Binder edits against a Spirosomataceae DinB superfamily protein

Target sequence: MRILEELERTSNEALKYFELPESEMSKNYGPEKWNIKQILVHLADAEAVLLERIKRTISEENPTVIGFDQDLWEEKLSYNTLPLELSKEIFVANRKSISFLAKEFYQKEGNRINTHNIVGVKTLKDEFDKVIWHSEGHLDQIKIALKS

Starting minibinder sequence: MIFELFERFGLEDEKEEAERAYREQGPGAVNDRYAYALQRRLLRSDRRNEPAVQAALDRLDRIGNQ

In silico complex, binder last:
């Protein structure tokens, strides 16, 4: 299944960046933009949010899911002070769960819906797809930062 | 806003898909998936360092994470 290949591909790329030397972590993808460490911690936290939405969309009838402010999370949780190894563990565990659920539910329950308080109605397939394109966007930011 | 950016950078197929998503799902859907698609195209472009492209990237960073 294509979704499983894309989940694995983006996970493997993210894991490569979690292993970068500390000297790379302060590089950012532009003036006043996030650095690599902030992006990686965000990838881990976003993965956990997406897993919870996926589980609720499978289990509940049209649950309301709530958006989060990524800049507020970065600021209030002080991302640059968090242990990166903890974020790596969170990312890996949550991606494994998402991949397992995609294998089981992506096709057969893909039309189940939720309602995001900002985006509106989304399907289960839309939530799984978001794991991919959201990861790809941030992985591209890391690639740019590495060339700085 | 985002539709003007698609036009400015010659991304007609993406614009048409985003317009359909807007009609069917509302502006939140456009600012979610399609803002990321545009960001990826701009980050990979040879024109990335142009001031107009950097301004678009800055705006798109604020839209796409919800």
């Amino acid at each position: 299944m294509r979704i499983l290949e894309e989940l694995e591909r983006t996970s493997n790329e993210a894991l490569k960046y979690f292993e970068l030397p500390e000297s790379e972590m302060s590089k950012n993808y532009g003036p006043e933009k996030w650095n690599i460490k902030q992006i990686l911690v965000h990838l881990a936290d976003a993965e956990a949010v997406l897993l919870e939405r996926i589980k609720r969309t499978i289990s509940e009838e049209n649950p309301t899911v709530i958006g989060f402010d990524q800049d507020l999370w970065e600021e209030k949780l002080s991302y640059n002070t968090l242990p990166l190894e903890l974020s790596k563990e969170i990312f890996v565990a949550n991606r494994k769960s998402i991949s397992f659920l995609a294998k089981e539910f992506y096709q057969k329950e893909g039309n189940r819906i939720n309602t995001h308080n900002i985006v509106g109605v989304k399907t289960l397939k839309d939530e799984f797809d978001k794991v991919i394109w959201h990861s790809e966007g941030h992985l591209d930011q890391i690639k740019i930062a590495l060339k700085s | 806003m985002i539709f003007e950016l698609f036009e400015r950078f010659g991304l007609e197929d993406e614009k048409e898909e985003a317009e359909r998503a807007y009609r069917e799902q509302g502006p939140g859907a456009v600012n979610d998936r399609y803002a990321y698609a545009l960001q990826r195209r701009l980050l990979r472009s040879d024109r990335r360092n142009e001031p107009a492209v950097q301004a678009a990237l800055d705006r798109l960073d604020r839209i796409g994470n919800q």

Every structure and binding outcome described here comes from computation, with no experimental measurement behind it.

1. The first candidate carries Q39M, in helix 3 of the binder, where Gln39 hydrogen-bonds to target Gln141. The edit is expected to help, and this candidate becomes the template, the design on which further edits are made and judged. Met39 gives up the hydrogen bond and lies against target Gly137. Glycine leaves the helix surface uncovered, and a flexible nonpolar side chain probably fits there better than an amide.

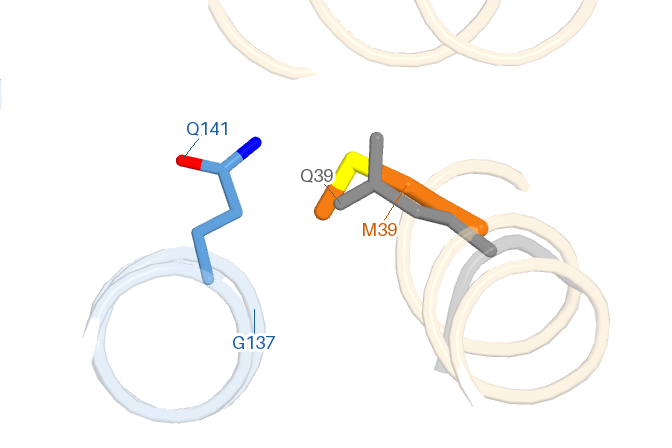
Q39M beside target Gly137 and Gln141, with the old side chain in gray, the new one in orange and target residues in blue. The close-ups each come from a single predicted structure, whose polar contacts are dashed; the text follows the consensus of the predictions, so the two can differ.

2. R33Q/R44K changes two helix 3 arginines: Arg33 rests on target Trp133, and Arg44 forms a salt bridge with target Asp140. The predicted effect is neutral, and the template stays. Gln33 still meets Trp133 and Lys44 still pairs with Asp140, so each replacement appears to do the job of the original.

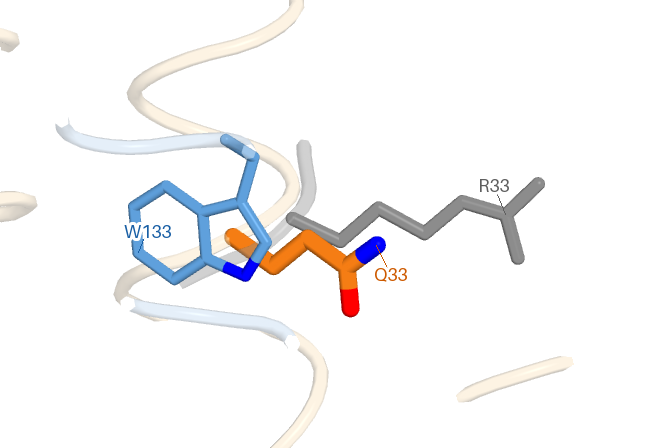
R33Q next to target Trp133.

3. D61E lengthens an acidic side chain in helix 4 that hydrogen-bonds to target Gln70 and Gln141. Predicted binding is about the same, so the edit is not kept. Glu61 retains these bonds, adds one to target Tyr29 and reaches target His138. The added contacts bring no evident gain, perhaps because the longer side chain costs more to hold in place.

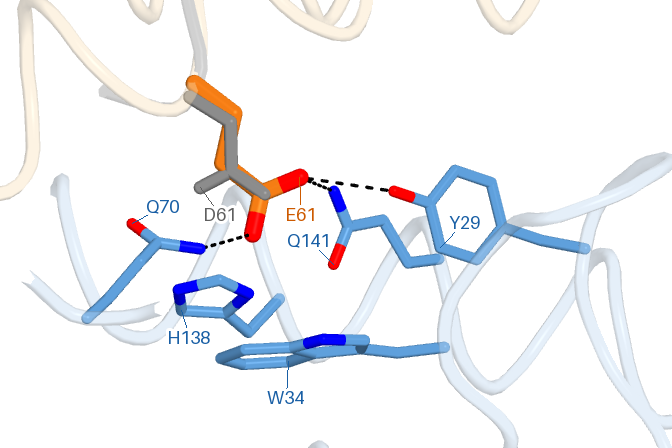
D61E among target Tyr29, Gln70, His138 and Gln141.

4. This candidate combines R40N/R48L/G64W. Binder Arg40 forms salt bridges with target Glu136 and Asp140, loop residue Arg48 leans on target Ile144, and Gly64 in helix 4 makes a backbone hydrogen bond to target Lys130. Together the edits are expected to hurt, and they are dropped. The binder shifts, with Asn40 bonding to target Gln141, Leu48 grazing target Lys33 and Trp64 lying against target Gln70. Either the lost salt bridges or the new bulk at position 64 could be responsible.

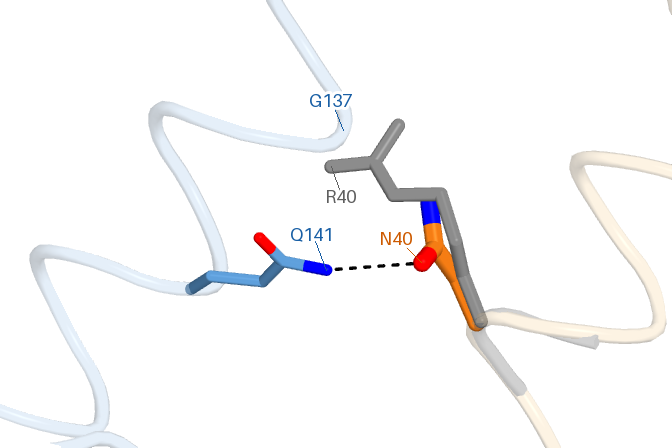
R40N near target Gly137 and Gln141, with the old binder laid onto the new pose.

5. D32Y/N65H/Q66R alters helix 3 and the binder's C-terminus. Asp32 pairs with target Lys122 and Lys130, and Asn65 hydrogen-bonds to target His42, Gln70, His134 and His138. Gln66 touches target Ile118 while its backbone bonds to target Arg53 and His116. The predicted effect is strongly negative, and the template stands. The candidate cannot be placed reliably on the target, so its contacts are unknown. Removing an acid from between lysines and enlarging a residue within a polar network are both plausible costs.

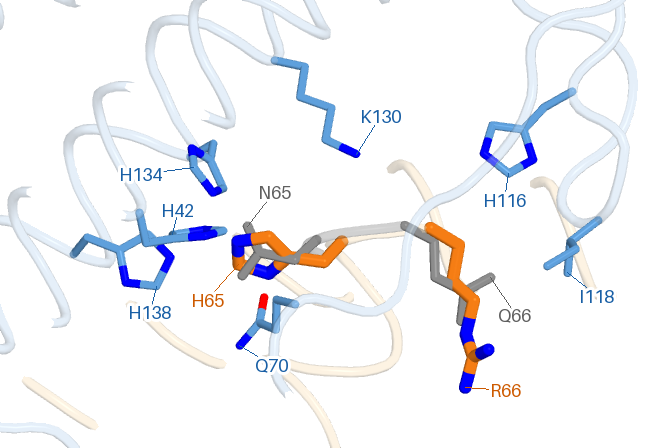
N65H and Q66R with target His42, Gln70, His116, Ile118, His134 and His138.

6. L43M replaces a helix 3 leucine that sits against target Tyr29, Asp140 and Gln141. The edit is expected to make little difference, and the template keeps leucine. Met43 stays against Asp140 and Gln141 and trades Tyr29 for target Ile144, while binder Arg44 loses its salt bridge. Either nonpolar side chain seems able to fill this space.

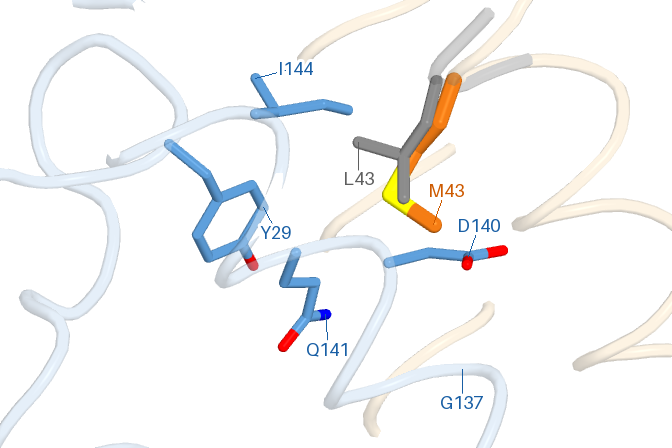
L43M with target Tyr29, Asp140, Gln141 and Ile144.

7. Next comes G28L/R48Y/R62A. Binder Gly28 only skims target Val119, Val121 and Lys122, Arg48 contacts target Ile144, and Arg62 in helix 4 forms a salt bridge with target Asp71. The set has a negative predicted effect and is discarded. Leu28 settles on Val119, and Tyr48 keeps Ile144 while bonding to the backbone of target Tyr29, but Ala62 has no lasting partner. Losing the Asp71 pairing may outweigh the gains, though the edits are not tested separately.

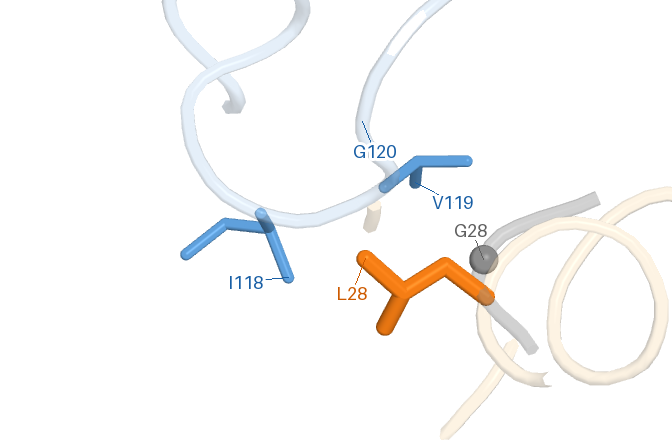
G28L near target Ile118, Val119 and Gly120, with the old binder laid onto the new pose.

8. M39R/Q66I changes the methionine that covers target Gly137 and the terminal glutamine that contacts target Arg53, His116 and Ile118. The pair is expected to hurt badly and is not kept. No dependable model of the complex emerges. A charged group may suit the surface at Gly137 poorly, and a branched nonpolar residue may suit the terminus poorly, but their shares cannot be separated.

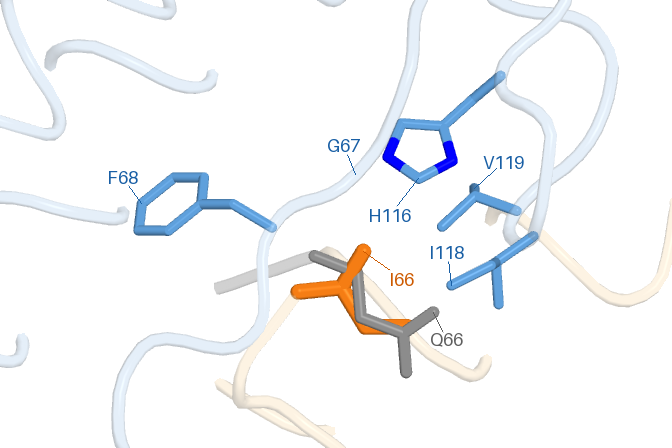
Q66I with target Phe68, His116, Ile118 and Val119.

9. In D32Q/Y36L/Q66I, the same terminal edit joins two in helix 3. Binder Asp32 pairs with target Lys122 and Lys130, and Tyr36 lies against target Trp133 and His134. The predicted effect is large and negative, leaving the template unchanged. The binder's placement is too uncertain to read contacts from. Glutamine cannot form the salt bridges and leucine lacks the aromatic face of tyrosine, so either could add to any cost of Ile66.

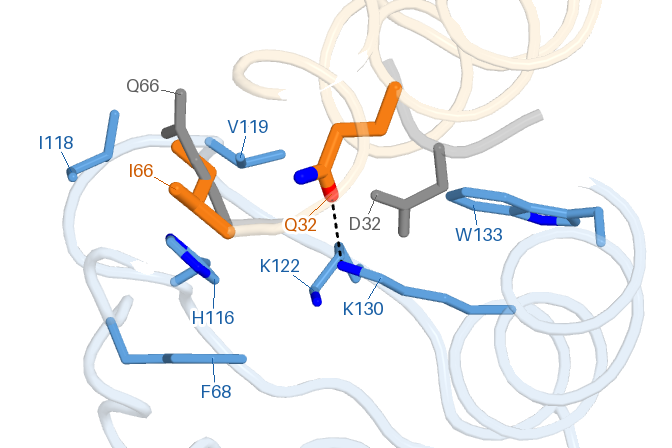
Q66I and D32Q with target His116, Ile118, Lys122, Lys130 and Trp133.

10. Q25R/R41A edits Gln25 in helix 2 and Arg41 in helix 3, neither of which has a persistent contact with the target. These edits are expected to help, and both enter the template. Arg25 forms a salt bridge with target Asp126, while Ala41 remains without a partner. The new charge pair is the likelier source of the gain, although a contribution from removing Arg41 cannot be excluded.

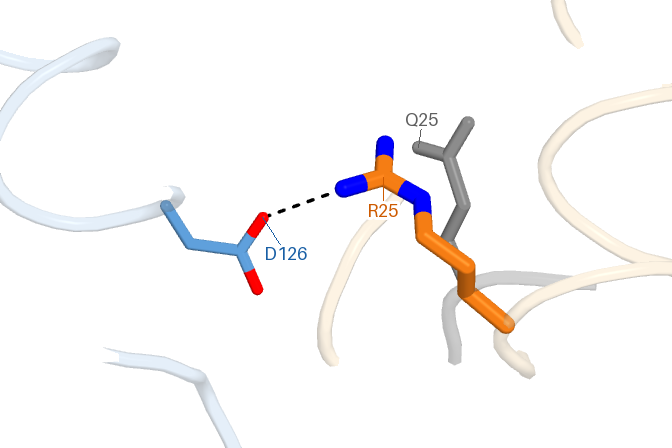
Q25R beside target Asp126.

11. The candidate is L11F/Q54S/L57I. Binder Leu11, in a loop, and Leu57, in helix 4, make no regular target contact, whereas Gln54 touches target Pro31 and hydrogen-bonds to target Lys33. The predicted effect is positive, and all three edits are carried forward. Ser54 keeps the backbone and side-chain bonds to Lys33, Ile57 just brushes target Tyr29, and Phe11 stays off the interface. Elsewhere, binder Asn65 gains contacts with target Phe68 and Lys130. The edited residues' own contacts do not explain the gain, which might reflect a subtle reseating of helix 4.

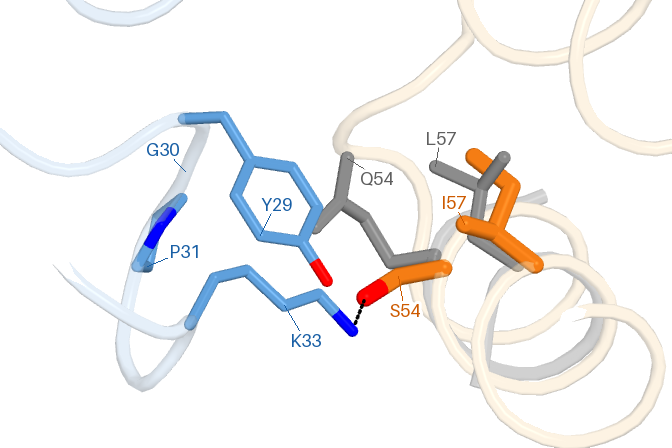
Q54S and L57I along target Tyr29, Gly30, Pro31 and Lys33.

12. R40K/R44N/S54E acts on binder Arg40, paired with target Glu136 and Asp140, on Arg44, also paired with Asp140, and on Ser54, bonded to target Lys33. The combination is expected to hurt and is set aside. Lys40 keeps only the Glu136 salt bridge, Asn44 offers Asp140 an uncharged hydrogen bond, and Glu54 hardly reaches Lys33. Leaving Asp140 without a positive partner and losing the bonds to Lys33 are both likely costs.

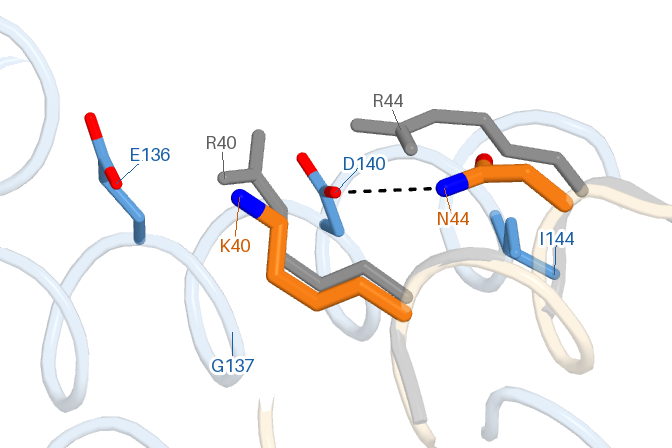
R40K and R44N with target Glu136, Gly137, Asp140 and Ile144.

13. M39Q/S54Q/Q66L restores two starting glutamines and replaces the terminal one. In the template, Met39 covers target Gly137, Ser54 bonds to target Lys33, and Gln66 contacts target Arg53, His116 and Ile118. A strongly negative effect is predicted, so the template holds. Gln39 returns to target Gln141, Gln54 still bonds to Lys33, and Leu66 keeps the terminal contacts while adding target Val119. Undoing the favorable Q39M edit probably contributes, but the contacts do not account for the size of the drop.

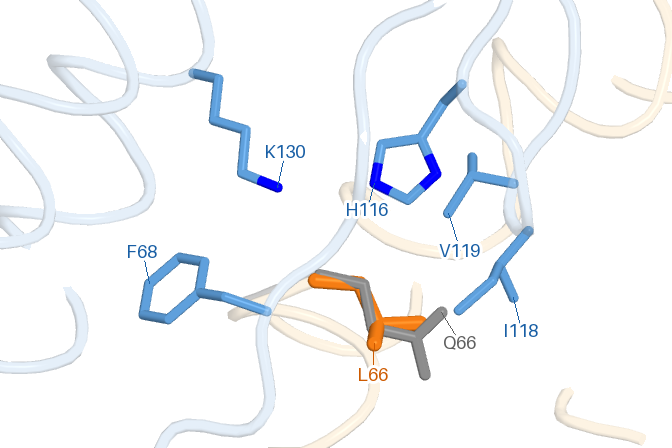
Q66L with target Phe68, His116, Ile118 and Val119.

14. R25Y/D58R changes two charged binder residues, Arg25 opposite target Asp126 and Asp58 opposite target Lys33, each in a salt bridge. The edits are expected to hurt, and neither is retained. Tyr25 finds no stable partner, and Arg58 makes only glancing contact with Lys33 and target Asp71. The loss of both charge pairs is the probable reason, and Arg58 also puts a positive charge near a lysine.

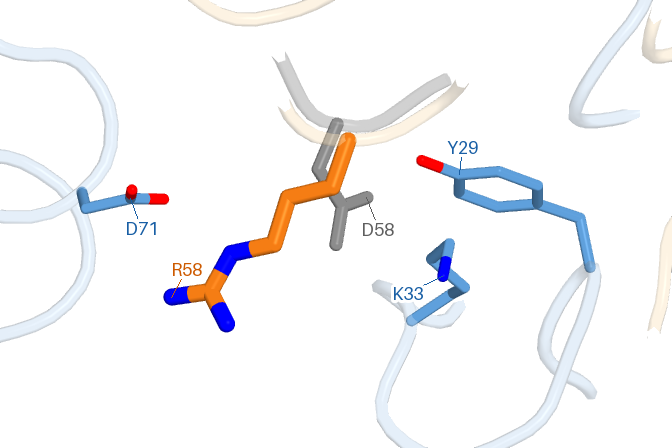
D58R near target Tyr29, Lys33 and Asp71.

15. M39Y puts an aromatic ring where the binder's methionine lies over target Gly137. Its predicted effect is negative, and methionine stays. Tyr39 touches and hydrogen-bonds to both Gly137 and target Gln141, yet neighboring binder Arg40 loses its close fit against target Asp140. The rigid ring may be too bulky for the gap between the helices, despite its added bonds.

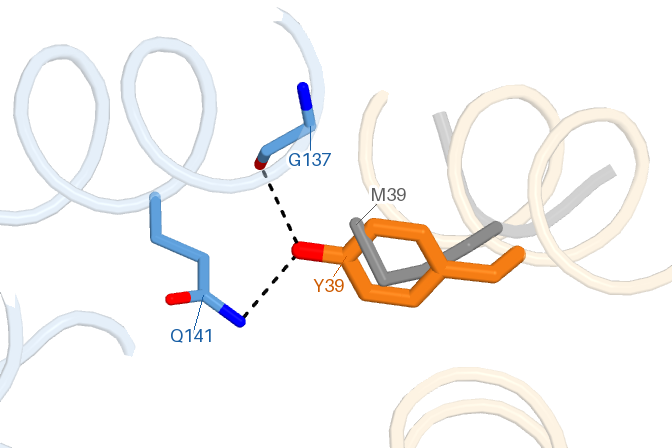
M39Y beside target Gly137 and Gln141.

16. A29R replaces a small helix 3 residue that sits against target Asp126. This edit is expected to hurt, so the template keeps alanine. Arg29 forms a salt bridge with Asp126, but binder Asp32 fits less closely against target Lys130, and binder Asp61 loses its bond to target Gln70. Since Asp126 already pairs with binder Arg25, a second arginine may add more crowding than attraction.

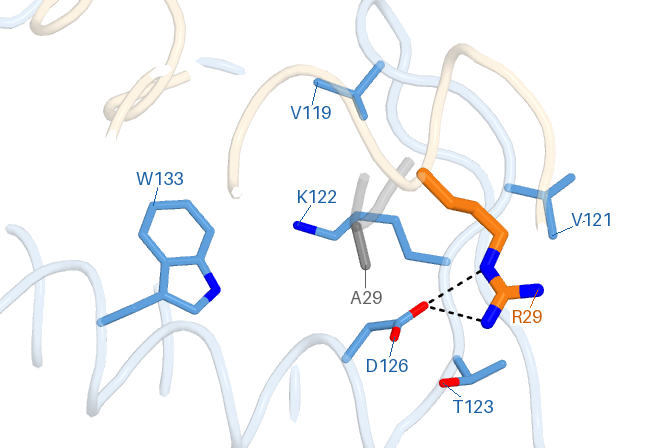
A29R with target Val119, Lys122, Asp126 and Trp133.

17. E17R/N49D/G64I spans three parts of the binder. Glu17 in helix 2 has no consistent target contact, loop residue Asn49 grazes target Gly30 and Pro31, and the Gly64 backbone bonds to target Lys130. The predicted effect is strongly negative, and the edits are dropped. Arg17 and Asp49 hold no target contact, Ile64 only brushes Lys130, and binder Asn65 loses its packing against target Phe68 and its backbone bond to Lys130. Bulk at position 64 may distort the end of helix 4, which would also fit the G64W candidate, though neither edit is tested alone.

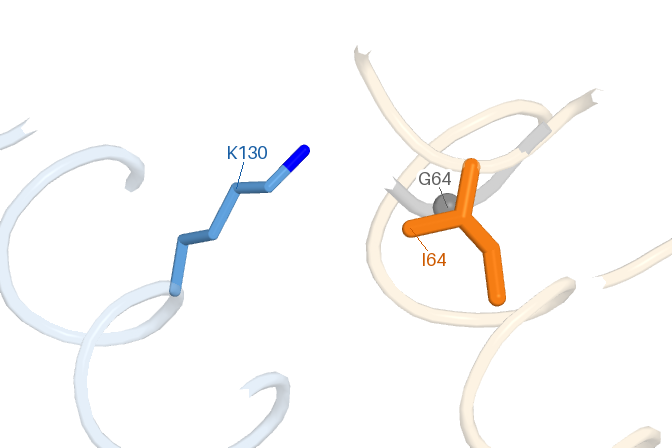
G64I next to target Lys130.

The best design is candidate 11, which carries L11F/Q25R/Q39M/R41A/Q54S/L57I relative to the start. It is predicted to bind far better than the starting design, and its interface is modelled with confidence.

Final sequence: MIFELFERFGFEDEKEEAERAYRERGPGAVNDRYAYALMRALLRSDRRNEPAVSAAIDRLDRIGNQ

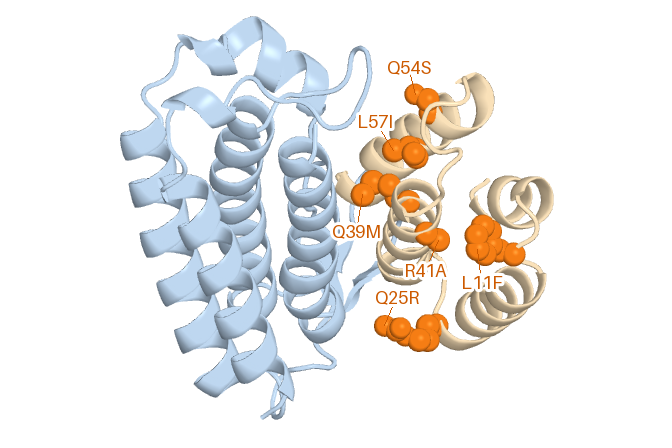
The whole final complex, with the target in pale blue, the binder in pale orange and side chains that differ from the start as orange spheres.

For this target, the predictions favor a binder whose charges complement the surface. That means positive side chains at binder position 25 for target Asp126, at 40 and 44 for the target's Glu136 and Asp140 patch, and at 62 for target Asp71, with lysine apparently adequate at 44. Acids are favored at 32, facing target Lys122 and Lys130, and at 58, facing target Lys33. Most of these preferences are inferred from grouped edits.

The clearest single preference is for flexible, nonpolar methionine at binder position 39, over target Gly137, where both glutamine and tyrosine fare worse. Nearby, binder Tyr36 covers target Trp133 and His134, and position 43 accepts leucine or methionine. Helix 4 supplies polar partners: Ser54 for target Lys33, either acid at 61 for target Gln70 and Gln141, and Asn65 for target His42 and Gln70.

The predictions argue against removing established salt bridges, replacing binder Ala29 with arginine, or disturbing the binder's terminal Gly64, Asn65 and Gln66. Every candidate that edits this terminus is expected to bind less well, although each also carries edits elsewhere. An added hydrogen bond or salt bridge does not by itself improve predicted binding, and seems to pay only when the side chain also fits the space.